# A minibinder against the mannose receptor lectin domain

The target is a C-type lectin domain of mouse macrophage mannose receptor 1. The site combines the edge of a β-strand, which offers backbone hydrogen bonds, with a neighbouring helix whose face carries aromatic, aliphatic and small side chains. An arginine lies near each end of that helix.

Target sequence: HGFYCYLIGSTLSTFTDANHTCTNEKAYLTTVEDRYEQAFLTSLVGLRPEKYFWTGLSDVQNKGTFRWTVDEQVQFTHWNADMPGRKAGCVAMKTGVAGGLWDVLSCEEKAKFVCK

Starting binder, 77 residues: MARIEITPRDQRLAGEVALKYMALKRAGRNTRAARRALKREFERREPSDFMQRFLDAVENGEKEDYIEVLAERARAQ

Here is the predicted structure of the unmutated complex.
């Protein structure tokens, strides 16, 4: 025990489409439960050329309150500068110099994604 | 859809690398040559695809935040 098993979505997808792809694979858009998992995900997505990878975090059910698509508590966050601020939407990890920090994007934006 | 698995062996080896990397940094010996030597040491131990990518990052001096977290976790064990 103590290993990670993730799926990386290769098709640029909206948040909703990415979520459906994960559930079709009997998984879900990734959660991030602590700084150790964030560090791993940062390393994983940071080695790829794509700019954004969807997580399962959004405020679509209740604007201003960010929750995972699954029944897990939001106990750890990794917000980029000025995020979430007053923004509403879906949350992706930003690659490159941002190092996996979380941005709020329009849920209609297309990005790659991580299933857990 | 790409499947990524990090085994317990990968975690153990990555921790060992991270500890050695941070030791080089603390000693002021974090040179390209020293990082390459560290990479070569672990390349002899049949690294997984994950470990090979991690070792490449180590040689290049990349992902120090992740390496530091791994070292911290390894010391806590």
């Amino acid at each position: 025990h103590g290993f990670y098993c993730y799926l990386i979505g290769s098709t640029l997808s909206t948040f909703t489409d990415a979520n459906h792809t994960c559930t079709n694979e009997k998984a879900y858009l990734t959660t991030v439960e602590d700084r150790y998992e964030q560090a791993f995900l940062t390393s994983l997505v940071g080695l790829r050329p794509e700019k954004y990878f969807w997580t399962g975090l959004s405020d679509v059910q209740n604007k201003g309150t960010f929750r995972w698509t699954v029944d897990e508590q939001v106990q750890f966050t990794h917000w980029n500068a000025d995020m979430p601020g007053r923004k509403a939407g879906c949350v992706a990890m930003k690659t490159g110099v941002a190092g996996g920090l979380w941005d709020v994007l329009s849920c209609e934006e297309k990005a790659k994604f991580v299933c857990k | 859809m790409a499947r990524i698995e990090i085994t317990p062996r990968d975690q153990r080896l990555a921790g060992e690398v991270a500890l050695k990397y941070m030791a080089l940094k603390r000693a002021g010996r974090n040179t390209r040559a020293a990082r390459r030597a560290l990479k070569r040491e672990f390349e002899r131990r049949e690294p997984s695809d994950f470990m090979q990518r991690f070792l490449d990052a180590v040689e290049n001096g990349e992902k120090e935040d992740y390496i530091e977290v791994l070292a911290e976790r390894a010391r806590a064990q």

Binder strand 1 pairs with target Y4, Y6 and I8, while binder helix 4 rests on the target helix around Y36, A39 and F40. Each candidate is made from the best design so far, called the working design, and compared with it. All structures and outcomes are computed rather than measured, with changes in predicted binding reflecting how a model scores each interface.

## Helix 4, the N-terminus and helix 3

Binder V69, in helix 4, rests against target Y36 and A39. The candidate carrying V69F is inferior by the score and is set aside. The model cannot place it reliably, so its contacts are unknown, but a phenyl ring may be too large for the space between the helices.

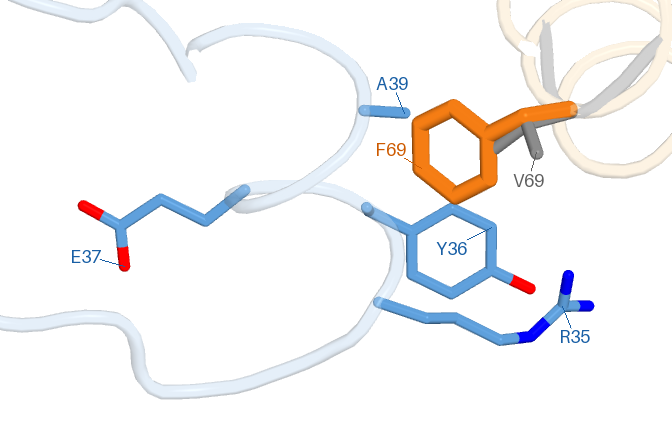
V69F laid onto the earlier pose near target R35, Y36, E37 and A39, with the old side chain gray, the new one orange and target residues blue. Throughout, dashed lines are the polar contacts of just the one model drawn; the discussion ignores those that don't recur across predictions.

M1Y replaces the binder's N-terminal methionine, which lies against target L7, I8, G9, F113 and C115. By the score it is inferior, and methionine stays. No dependable pose emerges; a flexible chain plausibly follows this surface better than a rigid ring with a polar tip.

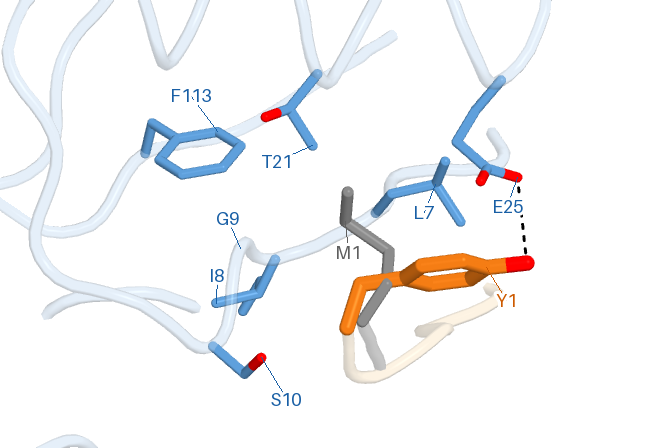
M1Y with target L7, I8, G9, S10, T21, E25 and F113.

In helix 3, F50A removes a ring that only grazes target F40. This candidate is inferior and is dropped, its placement uncertain. So light a contact hardly explains the loss, and the ring may also support the binder's own fold.

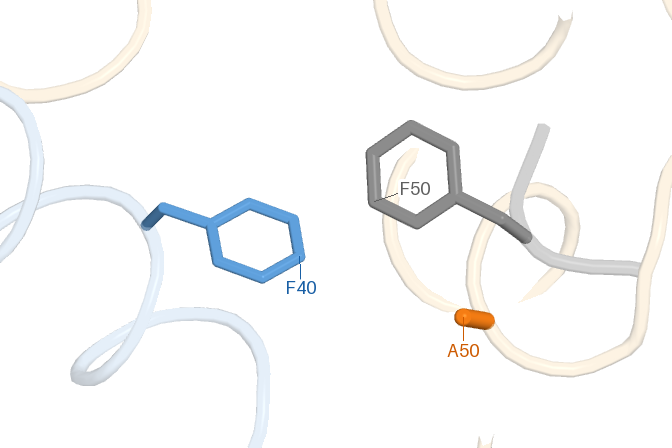
F50A beside target F40.

Y66A removes a helix 4 ring that lies across target A39, F40 and S43. The result is superior by the score and becomes the working design. Binder A66 has no steady contact here, and the pose shifts: binder P8 and Q11 reach target Y4, and Q11 also meets target E37. Binder V69 leaves target Y36 and A39, and binder M1 leaves target C115. The tyrosine probably holds the binder in a less favorable position, despite its own contacts.

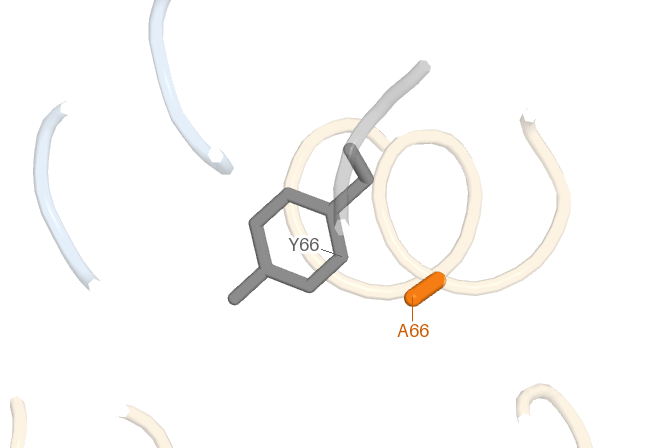
Y66A with the old binder laid onto the new pose and no target residue near enough to be drawn.

## Strand 1 and helix 1

Binder A2 forms a backbone hydrogen bond with target I8. With A2E the score is about level, so the edit is not kept. Glutamate preserves that bond and adds a salt bridge to target R48. Elsewhere binder K63 gains target L47, while binder M1 and I67 lose target I8 and S43, respectively. The ion pair may repay little more than the cost of shedding water.

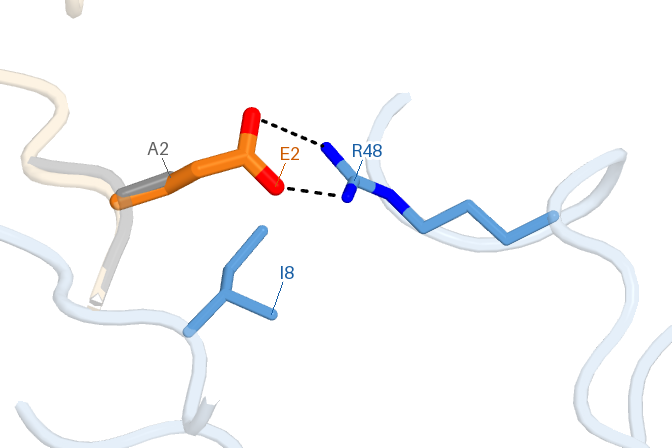
A2E with target I8 and R48.

G15A adds a methyl group in helix 1, where glycine skims target Y36, A39 and F40. The candidate is far inferior and is discarded. The model finds no convincing pose, which suggests that this close approach leaves no room for a side chain.

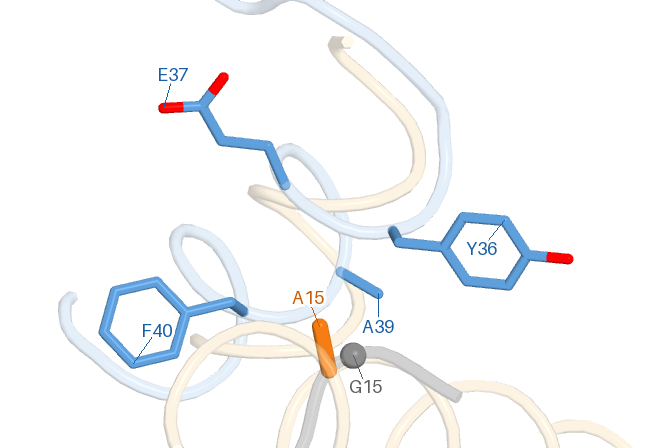
G15A laid onto the earlier pose, with target Y36, E37, A39 and F40.

G15W and L19W together replace that glycine and a helix 1 leucine touching target R35, Y36 and A39. The pair is inferior by the score, and neither is retained. The binder sits differently, with W15 on target F3 and W19 lacking a stable partner. Added bulk probably displaces the helix, though the two effects cannot be separated.

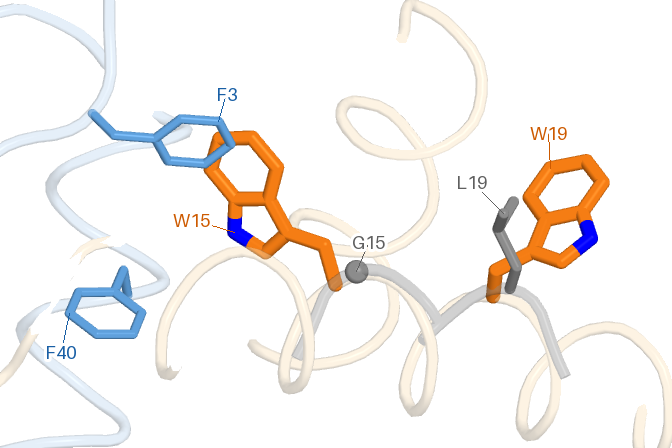
G15W and L19W, the old binder laid onto the new pose, with target F3 and F40.

## Strand 1 and helix 3

A2E, at the strand position bonded to target I8, is now combined with A57V, at a helix 3 position with no steady target contact. The candidate is far superior, and both edits enter the working design. Binder E2 keeps the backbone bond, leans on target I8 and pairs with target R48, while binder V57 settles on target S43 and L47. The pose shifts, and among other changes binder F50 meets target F40 and binder Q11 hydrogen-bonds to the backbone of target G2. Since A2E alone changes little in the same background, the gain likely comes from valine filling a gap, alone or in concert with the glutamate.

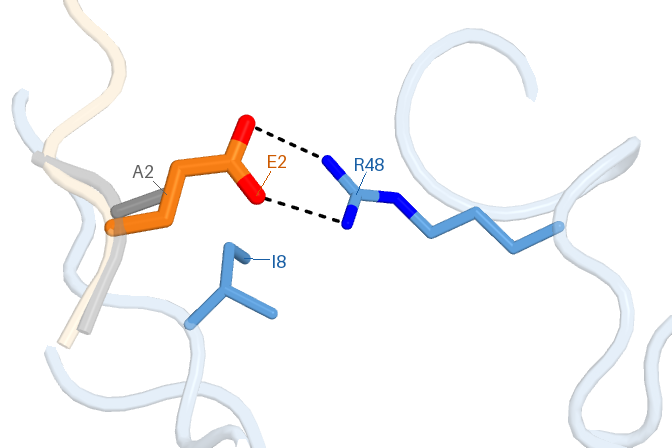
A2E shown with target I8 and R48.

Binder E5, in strand 1, touches target F3. E5L scores about the same and is left out. Leucine reaches both target F3 and C5, but binder R3 loses target C5 and binder M1 loses target E25 and C115, so the changes may cancel.

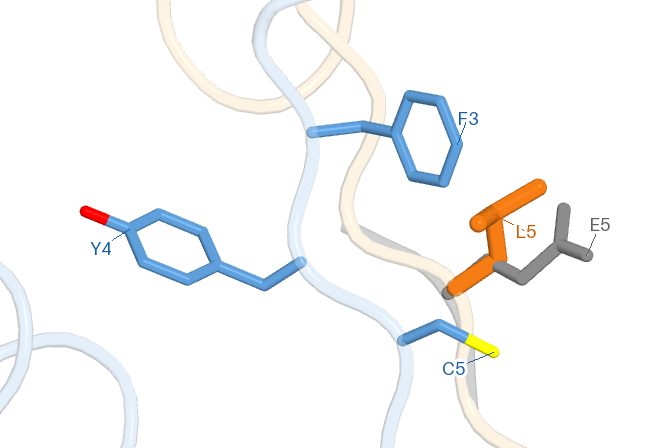
E5L with target F3, Y4 and C5.

R53I replaces a helix 3 arginine that sits close to target R48, another positive charge. By the score this candidate is superior, and it becomes the working design. Binder I53 lies against target L44. Among other changes, binder M1 trades target C115 for T21, and binder Q11 packs against target G2. Relief of repulsion and new nonpolar contact probably both contribute.

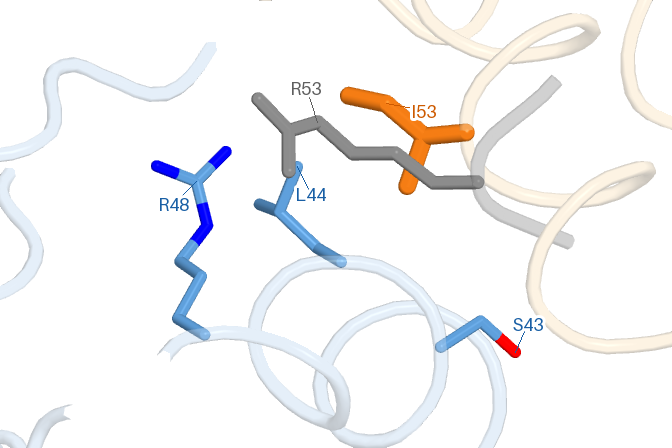
R53I with target S43, L44 and R48.

## Along the target helix

Binder R73, in helix 4, lies over target Y36 and F40. R73Y leaves the score essentially unchanged, and arginine stays. Tyrosine touches only target Y36, and its ring apparently offers no advantage over arginine's long chain and flat head.

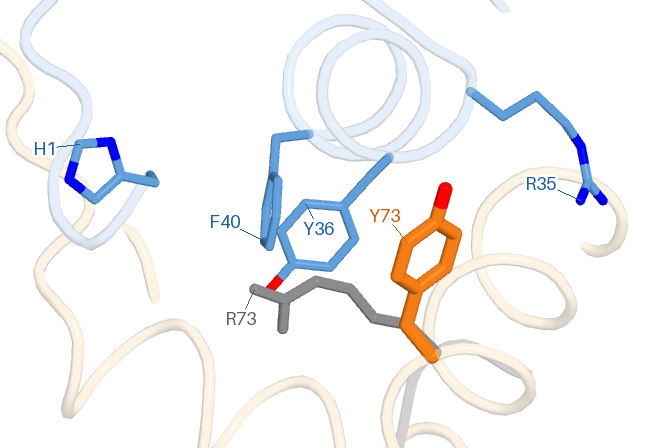
R73Y with target H1, R35, Y36 and F40.

F54L shrinks a helix 3 side chain resting on target S43. The candidate is comparable to the working design and does not replace it. Leucine only brushes the serine, while binder M1 gains target I8 and C115. The ring's contact seems either minor or readily offset.

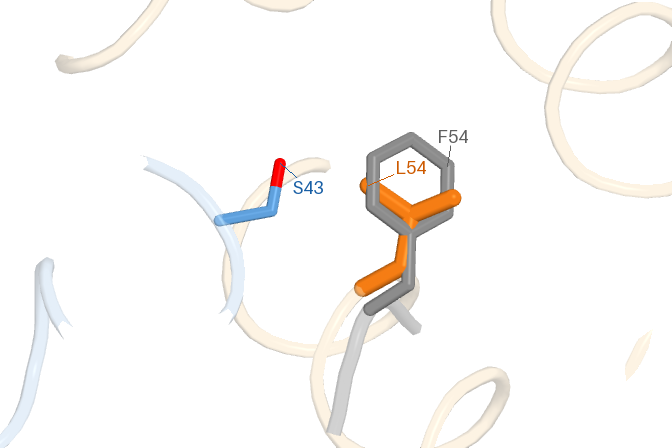
F54L beside target S43.

The next candidate joins I4Y with F50I. Binder I4 bonds to the backbone of target Y6 and touches target L44, and binder F50 covers target F40 and S43. The combination is far inferior by the score and is rejected. Binder Y4 keeps the old contacts, adds target I8 and hydrogen-bonds to target R48, whereas binder I50 moves to target L44. Crowding by tyrosine or loss of the phenyl ring could be responsible, and neither edit is tested alone.

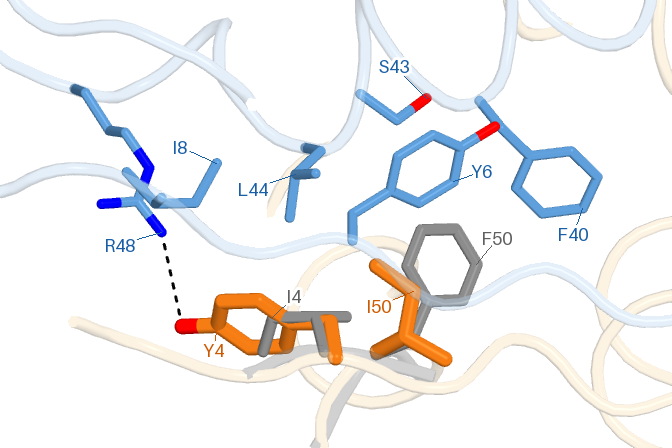
I4Y and F50I with target Y6, I8, F40, S43, L44 and R48.

## The strand edge and the target's N-terminal loop

Binder Q11, in helix 1, hydrogen-bonds to the backbone of target G2 and contacts target G2, Y4 and F40. Q11V makes little difference to the score and is not adopted. Valine still touches target G2 and F40, and binder P8 gains target F3, so nonpolar packing may compensate for the missing bond.

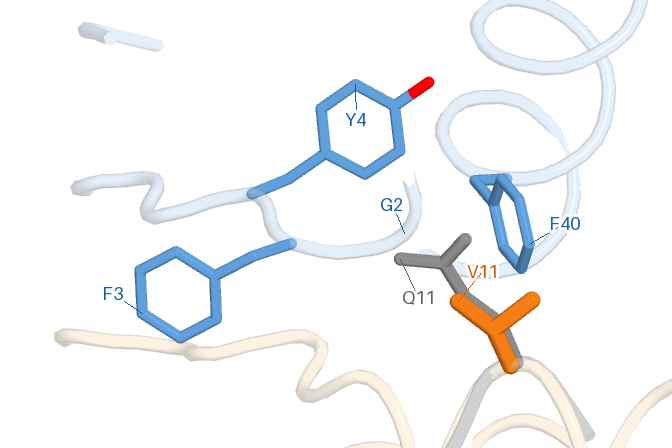
Q11V with target G2, F3, Y4 and F40.

I4L alters the branching of the strand residue that pairs with target Y6 and touches target L44. The score holds about steady, and isoleucine remains. Leucine makes the same contacts, suggesting that either aliphatic shape fits.

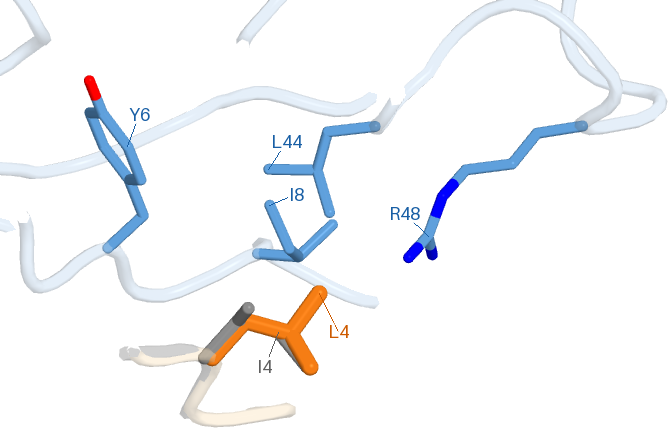
I4L with target Y6, I8, L44 and R48.

P8N and D56I are made together. Binder P8, at the start of helix 1, rests on target G2, and binder D56, in helix 3, scarcely reaches target L47. This candidate is far inferior, and both edits are dropped. Binder N8 forms a backbone hydrogen bond with target G2 and touches target Y4, while binder I56 has no lasting contact. Binder Q11 loses its bond to target G2, and binder E5 and M1 lose target F3 and T21, respectively. Proline's rigidity may matter, or an exposed isoleucine may be costly; the pair leaves this unresolved.

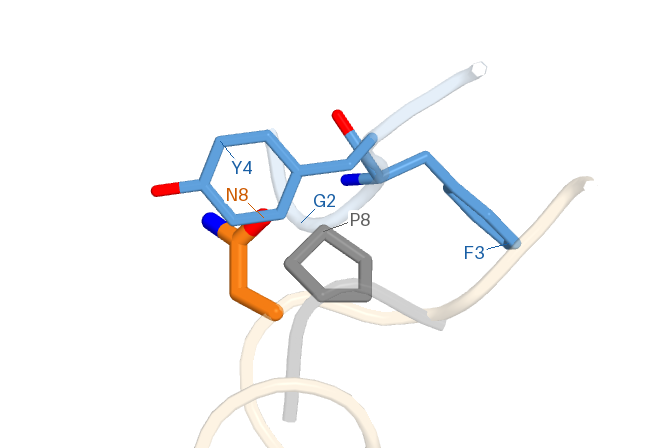
P8N, the old binder laid onto the new pose, with target G2, F3 and Y4.

E2Q neutralizes the strand residue that bonds to the backbone of target I8 and forms a salt bridge with target R48. The two designs are about equal by the score, so glutamate is kept. Glutamine retains the backbone bond and hydrogen-bonds to the arginine, implying that the charge is dispensable.

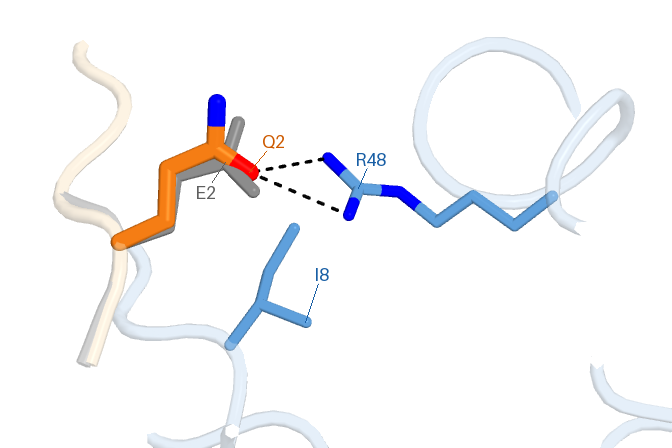
E2Q with target I8 and R48.

Binder R3, in strand 1, lies along target C5 and L7. R3K is neither clearly superior nor inferior, and arginine stays. Lysine touches the same residues, probably through the hydrocarbon stem that both side chains share.

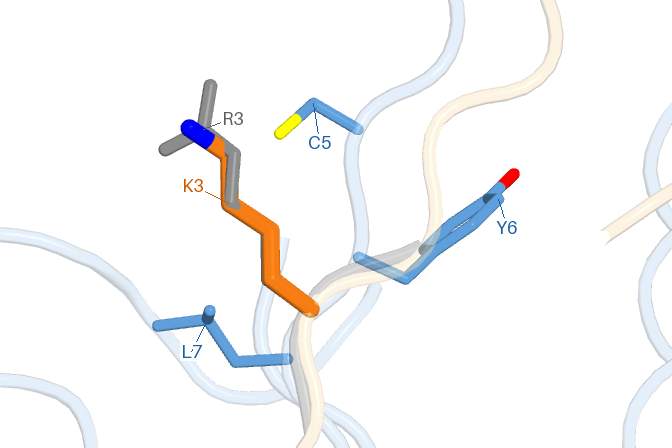
R3K with target C5, Y6 and L7.

## The interface as a whole

The best design carries A2E, R53I, A57V and Y66A. It is far superior to the start by the score, and its interface is predicted with confidence.

Its sequence: MERIEITPRDQRLAGEVALKYMALKRAGRNTRAARRALKREFERREPSDFMQIFLDVVENGEKEDAIEVLAERARAQ

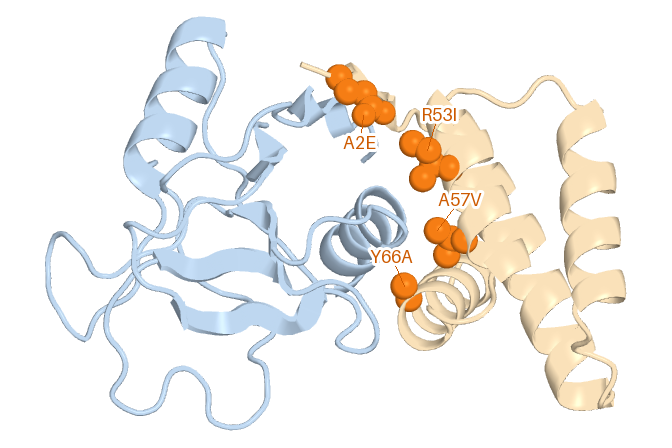
The final complex, with the target pale blue, the binder pale orange and side chains that differ from the start as orange spheres.

The predictions favor a binder strand whose positions 2, 4 and 6 pair with the backbone of target I8, Y6 and Y4. Methionine suits position 1, and isoleucine or leucine suits position 4. Positions 2, 3 and 5, like 11 in helix 1, tolerate the alternatives tried.

In binder helix 3 they favor nonpolar side chains: F50 on target F40 and S43, I53 on target L44, and V57 on target S43 and L47. In binder helix 4 they favor compact ones, with A66 now against target A39 and T42, and V69 against target R35, Y36 and A39. Binder E72 adds a salt bridge to target R35, though its worth is untested.

For predicted binding, the features to avoid are aromatic rings at binder positions 1, 66 and 69, a side chain at 15, truncation at 50, and a positive charge at 53 beside target R48. Keeping binder P8 and D56 is also prudent, since changing them together carries a large computed cost.